# Substitutions in a minibinder against a Legionella protein

The starting design is an 88-residue minibinder that rests its first and third helices against a Legionella hydrogenase expression/formation protein. Every structure here, and every gain, loss or tie in binding, is computed rather than measured.

Target: MNDIRVLGIGSPFGDDQVGWHVVNLLKQQIGPDSGQLLITACDRPGTRILELMRSADKVFLIDAVMTGAPAGTLHYLKNEEIISFTNGLSTHGIGIIDAIEIGKALNELPKQIILYGIEIENVSKDFKLSKTLRRSIEETVDGLVKEIHDLLKIPK

Starting design: NEEEEFEEAMEMILEIGEKFQDAIEDSDNIEDKEEALKKYMEELDELIKGYPGDPEHPSFKKIFREVKEAFDKFYKEEREKKKKEKKK

Predicted starting complex, target first:
């Protein structure tokens, strides 16, 4: 409620950029971080993701996935659903799922974790985001804006 | 504060990478591709020099090394494609 975090997971390469593009666009629409909201980029947090989530009320994770669904397909996974989501692993997703399992075992997870998983297609080490992902980025940002506005407008 | 500076640096890396790739792909000859590589390698170096956060941040250094290596690899692949086109 009072500590909301959005963590865009990505890298500089191909469609693996997608989490960084989401948080860049989100910051443009919502404005600067506040005492209640942190929006940041991560490269390969591994178990460091537990530190980034520590003491938060709600954490939104944005990451690339590859499940065999068409590129641009959006997945919305809450809490325990993230752990069960083994078929959509990117190189980042394997580390995040392992970290969430560890955090659950240690009882150190925030009350709510949401994963916005975005299906990707360009896994090469080039420097361009697939054009097919642009709408998915916008839709993810629209969803995030709506959820964050609802959370921040709740009376204390 | 350090998270904000890191995020801004990553945004700049994405912009530099896209511009680099466009410049390499849009070049009509090998000499212009080499000049583009030099230009954008210098832009990466200027980004490091101007970084207001911790220059020893391990993720920042690792990403920077990986991007430079990828620039060189991309240039070499595009140069080889251009050489094959000249043979035809």
């Amino acid at each position: 409620m009072n500590d909301i975090r959005v963590l865009g997971i990505g890298s500089p390469f191909g469609d693996d950029q997608v989490g960084w593009h989401v948080v860049n666009l989100l910051k443009q629409q919502i404005g600067p971080d506040s005492g209640q909201l942190l929006i940041t980029a991560c490269d390969r947090p591994g178990t460091r993701i537990l530190e980034l989530m520590r003491s938060a009320d709600k954490v939104f994770l944005i990451d690339a996935v590859m499940t065999g669904a068409p590129a641009g397909t959006l997945h919305y996974l809450k809490n325990e659903e993230i752990i069960s989501f083994t078929n959509g692993l990117s190189t980042h997703g394997i580390g995040i799922i392992d970290a969430i399992e560890i955090g659950k075992a240690l009882n150190e997870l925030p009350k709510q974790i949401i994963l916005y998983g975005i299906e990707i297609e360009n896994v090469s080490k080039d420097f361009k985001l697939s054009k097919t992902l642009r709408r998915s980025i916008e839709e993810t940002v629209d969803g995030l804006v709506k959820e964050i506005h609802d959370l921040l407008k709740i009376p204390k | 504060n350090e998270e904000e500076e890191f995020e801004e640096a990553m945004e700049m890396i994405l912009e530099i990478g896209e511009k680099f790739q466009d410049a390499i792909e849009d070049s009509d000859n090998i000499e212009d591709k080499e000049e583009a590589l030099k230009k954008y390698m210098e832009e990466l170096d200027e980004l490091i020099k101007g970084y207001p956060g911790d220059p020893e941040h391990p993720s920042f250094k690792k990403i920077f090394r990986e991007v430079k290596e990828a620039f060189d690899k991309f240039y070499k692949e595009e140069r080889e494609k251009k050489k094959k086109e000249k043979k035809k």

On helix 1, binder Leu14 nestles among target Pro12, Gln17, Trp20 and His21, while acidic side chains pair with target Lys27 and Lys128. Binder Phe20, Ala70 and Phe71 gather around target Phe127. Each candidate is made from the working design, the best so far, and compared with it.

## Glu3Pro

Is the Glu3Pro candidate predicted to outperform the starting design?

Result: No, they perform alike, so the starting design stays. Glutamate and proline both merely graze target Thr40, so little seems to be at stake.

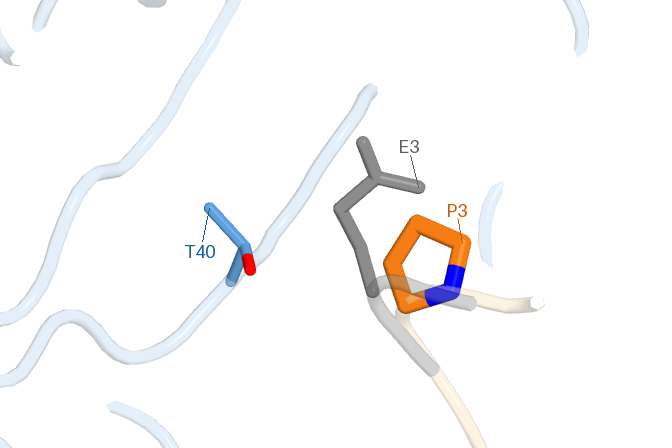
Glu3Pro beside target Thr40, with the old side chain gray, the new one orange and target residues blue. Dashes in these pictures mark polar contacts in a single prediction; a bond that most other predictions lack is treated as absent in the text.

## Phe71Val

What does Phe71Val do to predicted affinity?

Result: It lowers it sharply. Phenylalanine lies against target Phe127, whereas the valine candidate cannot be placed reliably. Valine is probably too short to replace that contact between rings.

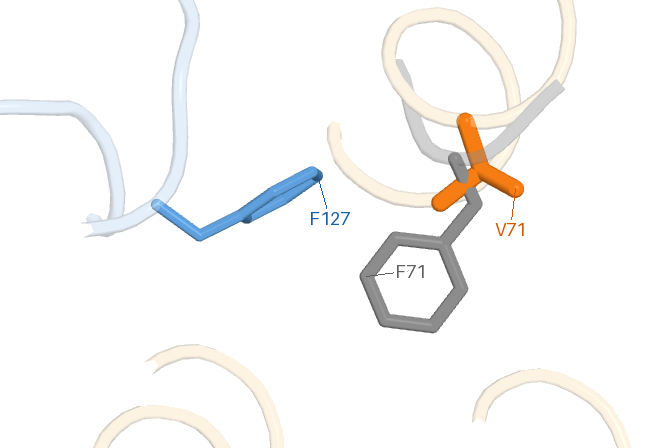
Phe71Val beside target Phe127.

## Glu11Ser

Is the Glu11Ser candidate expected to bind more tightly or more loosely?

Result: More tightly, and it becomes the working design. Glutamate rests against target Asn24, while serine forms a hydrogen bond with it. A small, uncharged side chain may suit this neutral amide better.

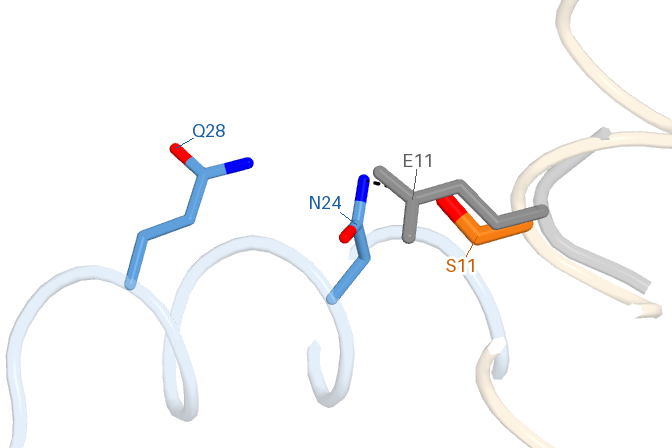
Glu11Ser with target Asn24 and Gln28.

## Leu14Ile

Does Leu14Ile improve modelled affinity?

Result: No, affinity drops. Leucine touches target Pro12, Gln17, Trp20 and His21; isoleucine keeps only Gln17, and contacts elsewhere rearrange. Moving the branch closer to the backbone apparently spoils the fit.

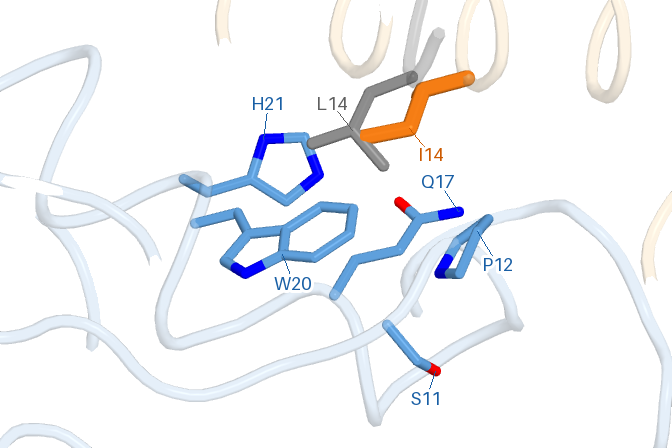
Leu14Ile among target Pro12, Gln17, Trp20 and His21.

## Leu14Val

Is the Leu14Val candidate predicted to bind worse than the working design?

Result: Yes, worse. Valine reaches target Gln17 and Trp20 but loses Pro12 and His21. Like isoleucine, it branches early, which suggests that this site needs leucine's shape as well as its hydrophobicity.

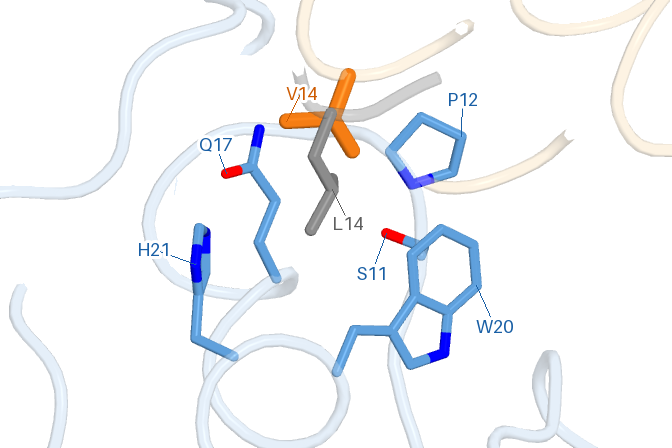
Leu14Val among target Pro12, Gln17, Trp20 and His21.

## Phe20Tyr, Glu66Ile and Phe71Tyr

Do Phe20Tyr, Glu66Ile and Phe71Tyr leave computed binding unchanged?

Result: No, it falls steeply, and no dependable arrangement emerges. Both phenylalanines touch target Phe127 in the working design, and the glutamate touches target Phe13. The new hydroxyls may be hard to bury, but the effects cannot be separated here.

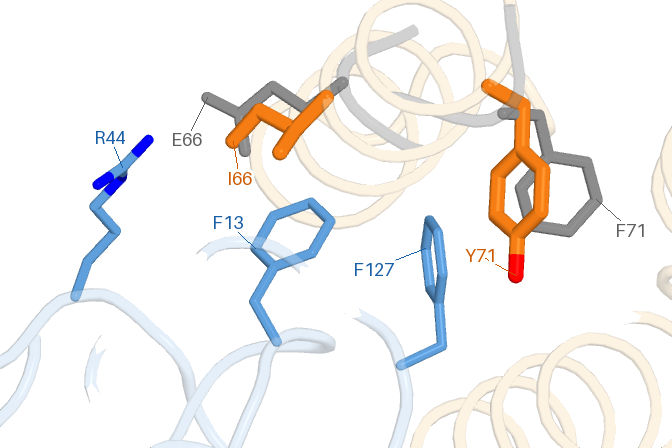
Glu66Ile and Phe71Tyr laid onto the earlier pose, with target Phe13, Arg44 and Phe127.

## Glu8Arg, Ser11Ala and His57Asn

Is the candidate with Glu8Arg, Ser11Ala and His57Asn predicted to outperform the working design?

Result: Yes, and all three substitutions carry forward. Alanine trades serine's hydrogen bond to target Asn24 for simple packing, while binder positions 8 and 57 make no lasting target contact before or after.

Elsewhere, binder Glu3, Glu18 and Gln21 gain packing against target Leu38, Lys128 and Phe127, respectively, and binder Lys62 no longer puts its positive charge near that of target Arg44. These adjustments may explain the gain, though no single substitution can be credited.

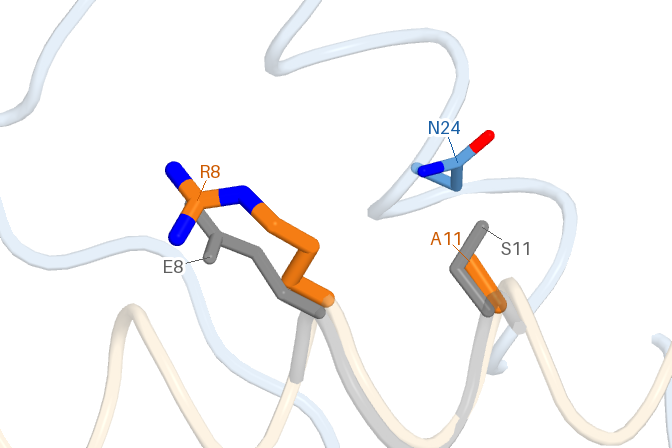
Ser11Ala and Glu8Arg, with target Asn24.

## Met10Val, Ala11Asn and Gln21Trp

What do Met10Val, Ala11Asn and Gln21Trp do to expected affinity?

Result: They lower it greatly, leaving the binder's placement uncertain. In the working design, methionine meets target Trp20 and Ala41, alanine meets target Asn24, and glutamine hydrogen-bonds to the backbone of target Phe127. Lost reach at position 10 or added bulk at 11 or 21 could be responsible.

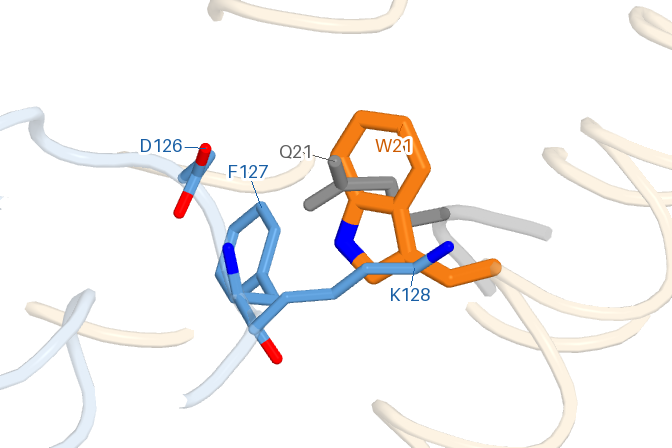
Gln21Trp laid onto the earlier pose, with target Asp126, Phe127 and Lys128.

## Phe71Tyr

With Phe71Tyr alone, is binding predicted to be tighter or looser?

Result: Much looser. Tyrosine still lies against target Phe127, while contacts shift elsewhere, including binder Glu3 losing its backbone hydrogen bond to target Thr40. The contacts do not clearly explain so large a drop, though the hydroxyl may be unwelcome in this nonpolar cluster.

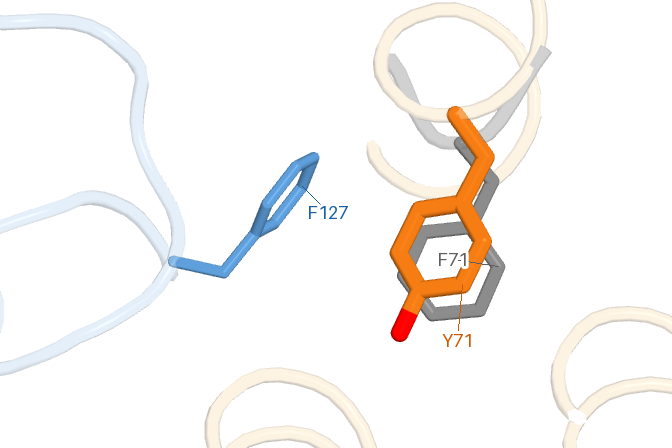
Phe71Tyr beside target Phe127.

## Glu3Asp, Leu14Ile and Asp22Glu

Do Glu3Asp, Leu14Ile and Asp22Glu improve computed affinity?

Result: No, it drops heavily. Binder positions 3 and 22 lose their salt bridges to target Arg48 and Lys128, and isoleucine loses target Pro12 and His21. Leu14Ile, unfavorable alone earlier, probably contributes. Notice that preserving a charge need not preserve its salt bridge.

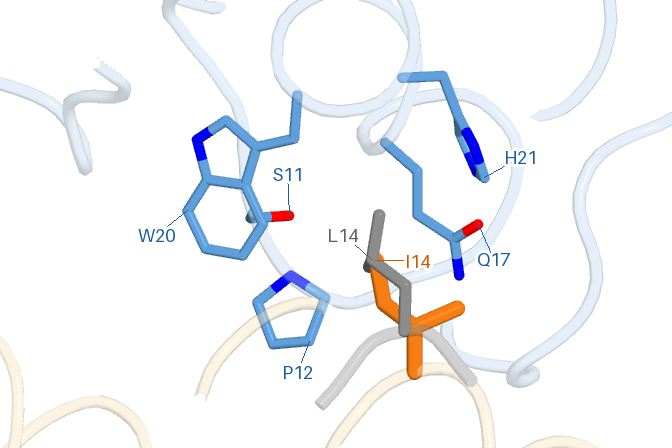
Leu14Ile with target Pro12, Gln17, Trp20 and His21.

## Glu3Phe

Is the Glu3Phe candidate expected to bind worse than the working design?

Result: No, they are comparable, and glutamate stays. Phenylalanine retains the packing with target Leu38, Thr40 and Leu52 and the backbone hydrogen bond to Thr40. The salt bridge to target Arg48 disappears, as does that between binder Glu7 and target Lys27; the ring's nonpolar surface may compensate.

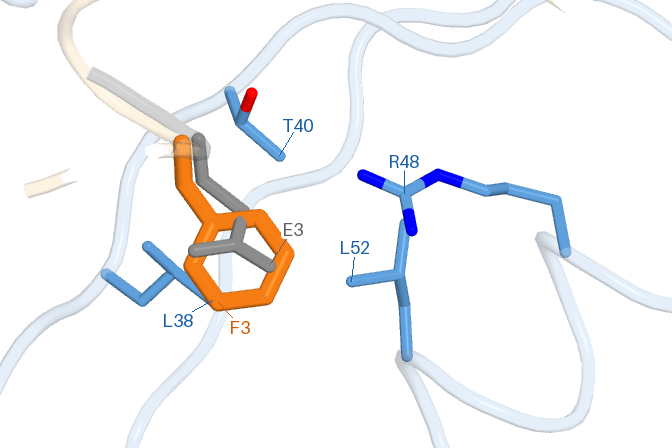
Glu3Phe with target Leu38, Thr40, Arg48 and Leu52.

## Ile13Val

Does Ile13Val leave modelled binding unchanged?

Result: Yes, essentially, so isoleucine stays. It only brushes target Pro12, and valine settles against that residue without evident benefit. The extra carbon appears dispensable here.

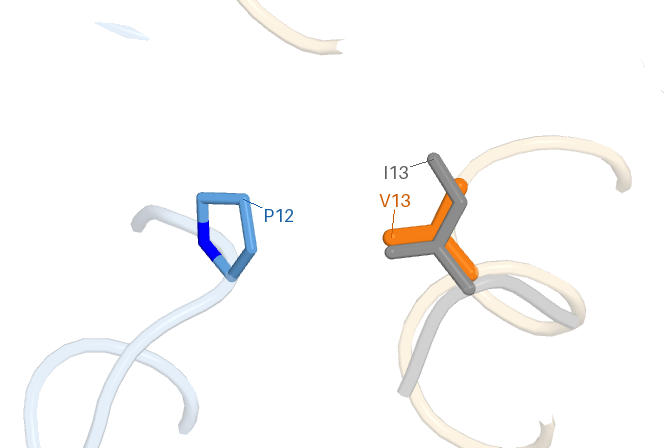
Ile13Val beside target Pro12.

## Glu3His, Phe6Ile and Ala70Trp

Is the candidate with Glu3His, Phe6Ile and Ala70Trp predicted to outperform the working design?

Result: No, it underperforms by a wide margin. Histidine reduces glutamate's contacts to a light touch on target Thr40, and isoleucine loses target Ala41. Tryptophan, like alanine, meets target Phe13 and Phe127, but binder Leu14 loses target His21. The large ring may wedge the surfaces apart, although its effect is not isolated.

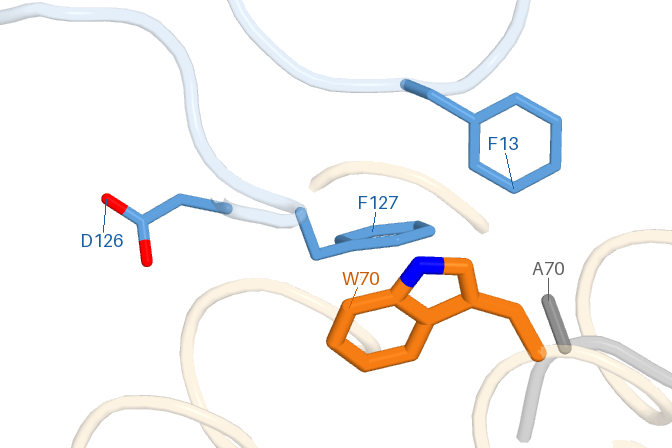
Ala70Trp with target Phe13, Asp126 and Phe127.

## Glu18Leu

What does Glu18Leu do to predicted affinity?

Result: It lowers it substantially. Glutamate lies against target Lys128; leucine instead meets target His21 and Leu129, and the binder shifts. New polar contacts form, but binder Glu3 loses its packing with target Leu38 and its hydrogen bond to target Thr40. The new hydrophobic contact may draw the binder into a poorer overall fit.

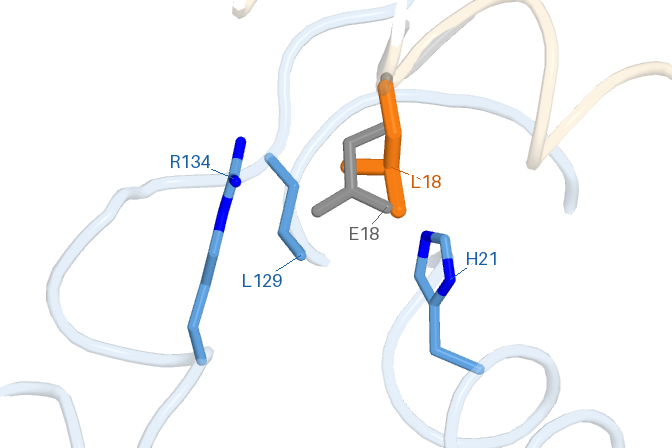
Glu18Leu with target His21, Leu129 and Arg134, the old binder laid onto the new pose.

## Glu7Lys, Ala70Arg and Phe71Asp

Do Glu7Lys, Ala70Arg and Phe71Asp make computed binding tighter or looser?

Result: Far looser, with no trustworthy placement. Lysine replaces the acid that pairs with target Lys27, and two charges replace nonpolar contacts with target Phe127. Repulsion and the cost of burying charge are both plausible causes.

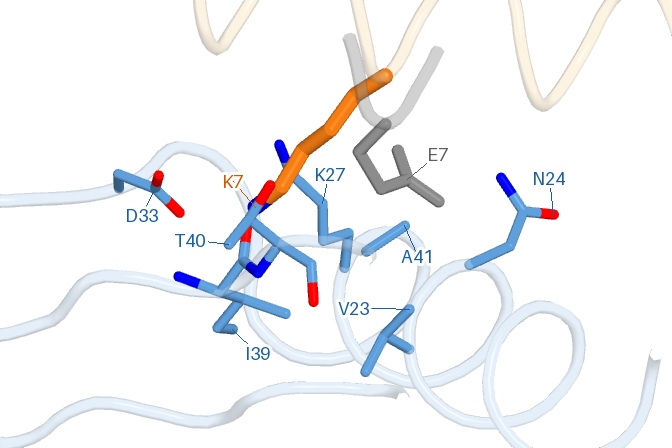
Glu7Lys laid onto the earlier pose, near target Asn24, Lys27, Thr40 and Ala41.

## Phe6Leu, Glu7Asp and Glu25Asp

Do Phe6Leu, Glu7Asp and Glu25Asp improve expected affinity?

Result: No, affinity drops. Binder Asp7 keeps the salt bridge to target Lys27 but gives up hydrogen bonds to target Asn24 for others to Thr40 and Ala41. Binder Leu6 loses target Ala41, and binder Asp25 loses the salt bridge to target Lys128. Reduced reach may be the shared problem.

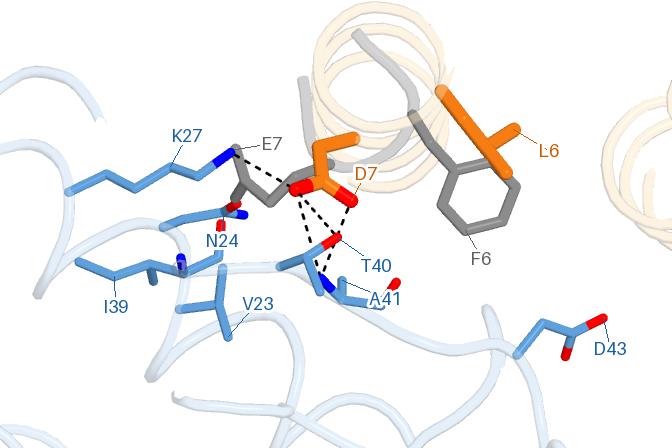
Glu7Asp and Phe6Leu near target Asn24, Lys27, Thr40 and Ala41.

## The final design and what the target favors

The best design carries Glu8Arg, Glu11Ala and His57Asn relative to the start. It is predicted to bind far better than the starting design, with a confidently modelled interface.

Final design: NEEEEFERAMAMILEIGEKFQDAIEDSDNIEDKEEALKKYMEELDELIKGYPGDPENPSFKKIFREVKEAFDKFYKEEREKKKKEKKK

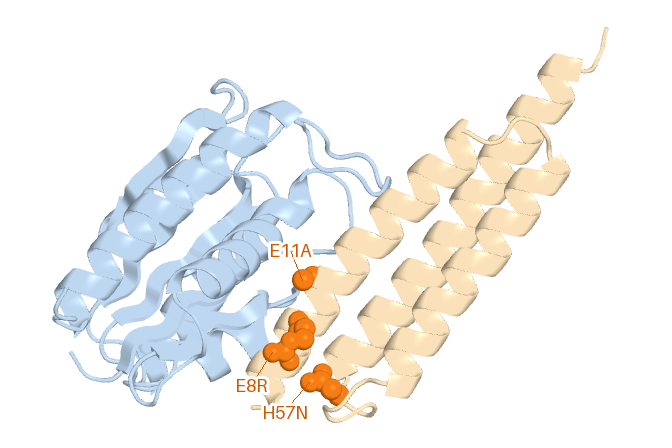
The final complex, with the target pale blue, the binder pale orange and side chains that differ from the start as orange spheres.

The predictions favor leucine at binder position 14, against target Pro12, Gln17, Trp20 and His21, and phenylalanine at 71, which joins binder Phe20, Ala70 and Phe74 around target Phe127. They also favor a small, neutral residue at 11, facing target Asn24, and glutamate over leucine at 18. Position 3 tolerates some variety, and 13 accepts valine.

Less certainly, because the evidence comes from combined substitutions, they favor keeping binder Phe6, Met10 and Gln21, a small residue at 70, and acids at 7, 22 and 25 that reach target Lys27 and Lys128. They argue against early-branching side chains at 14, valine or tyrosine at 71, and probably added bulk or charge around target Phe127.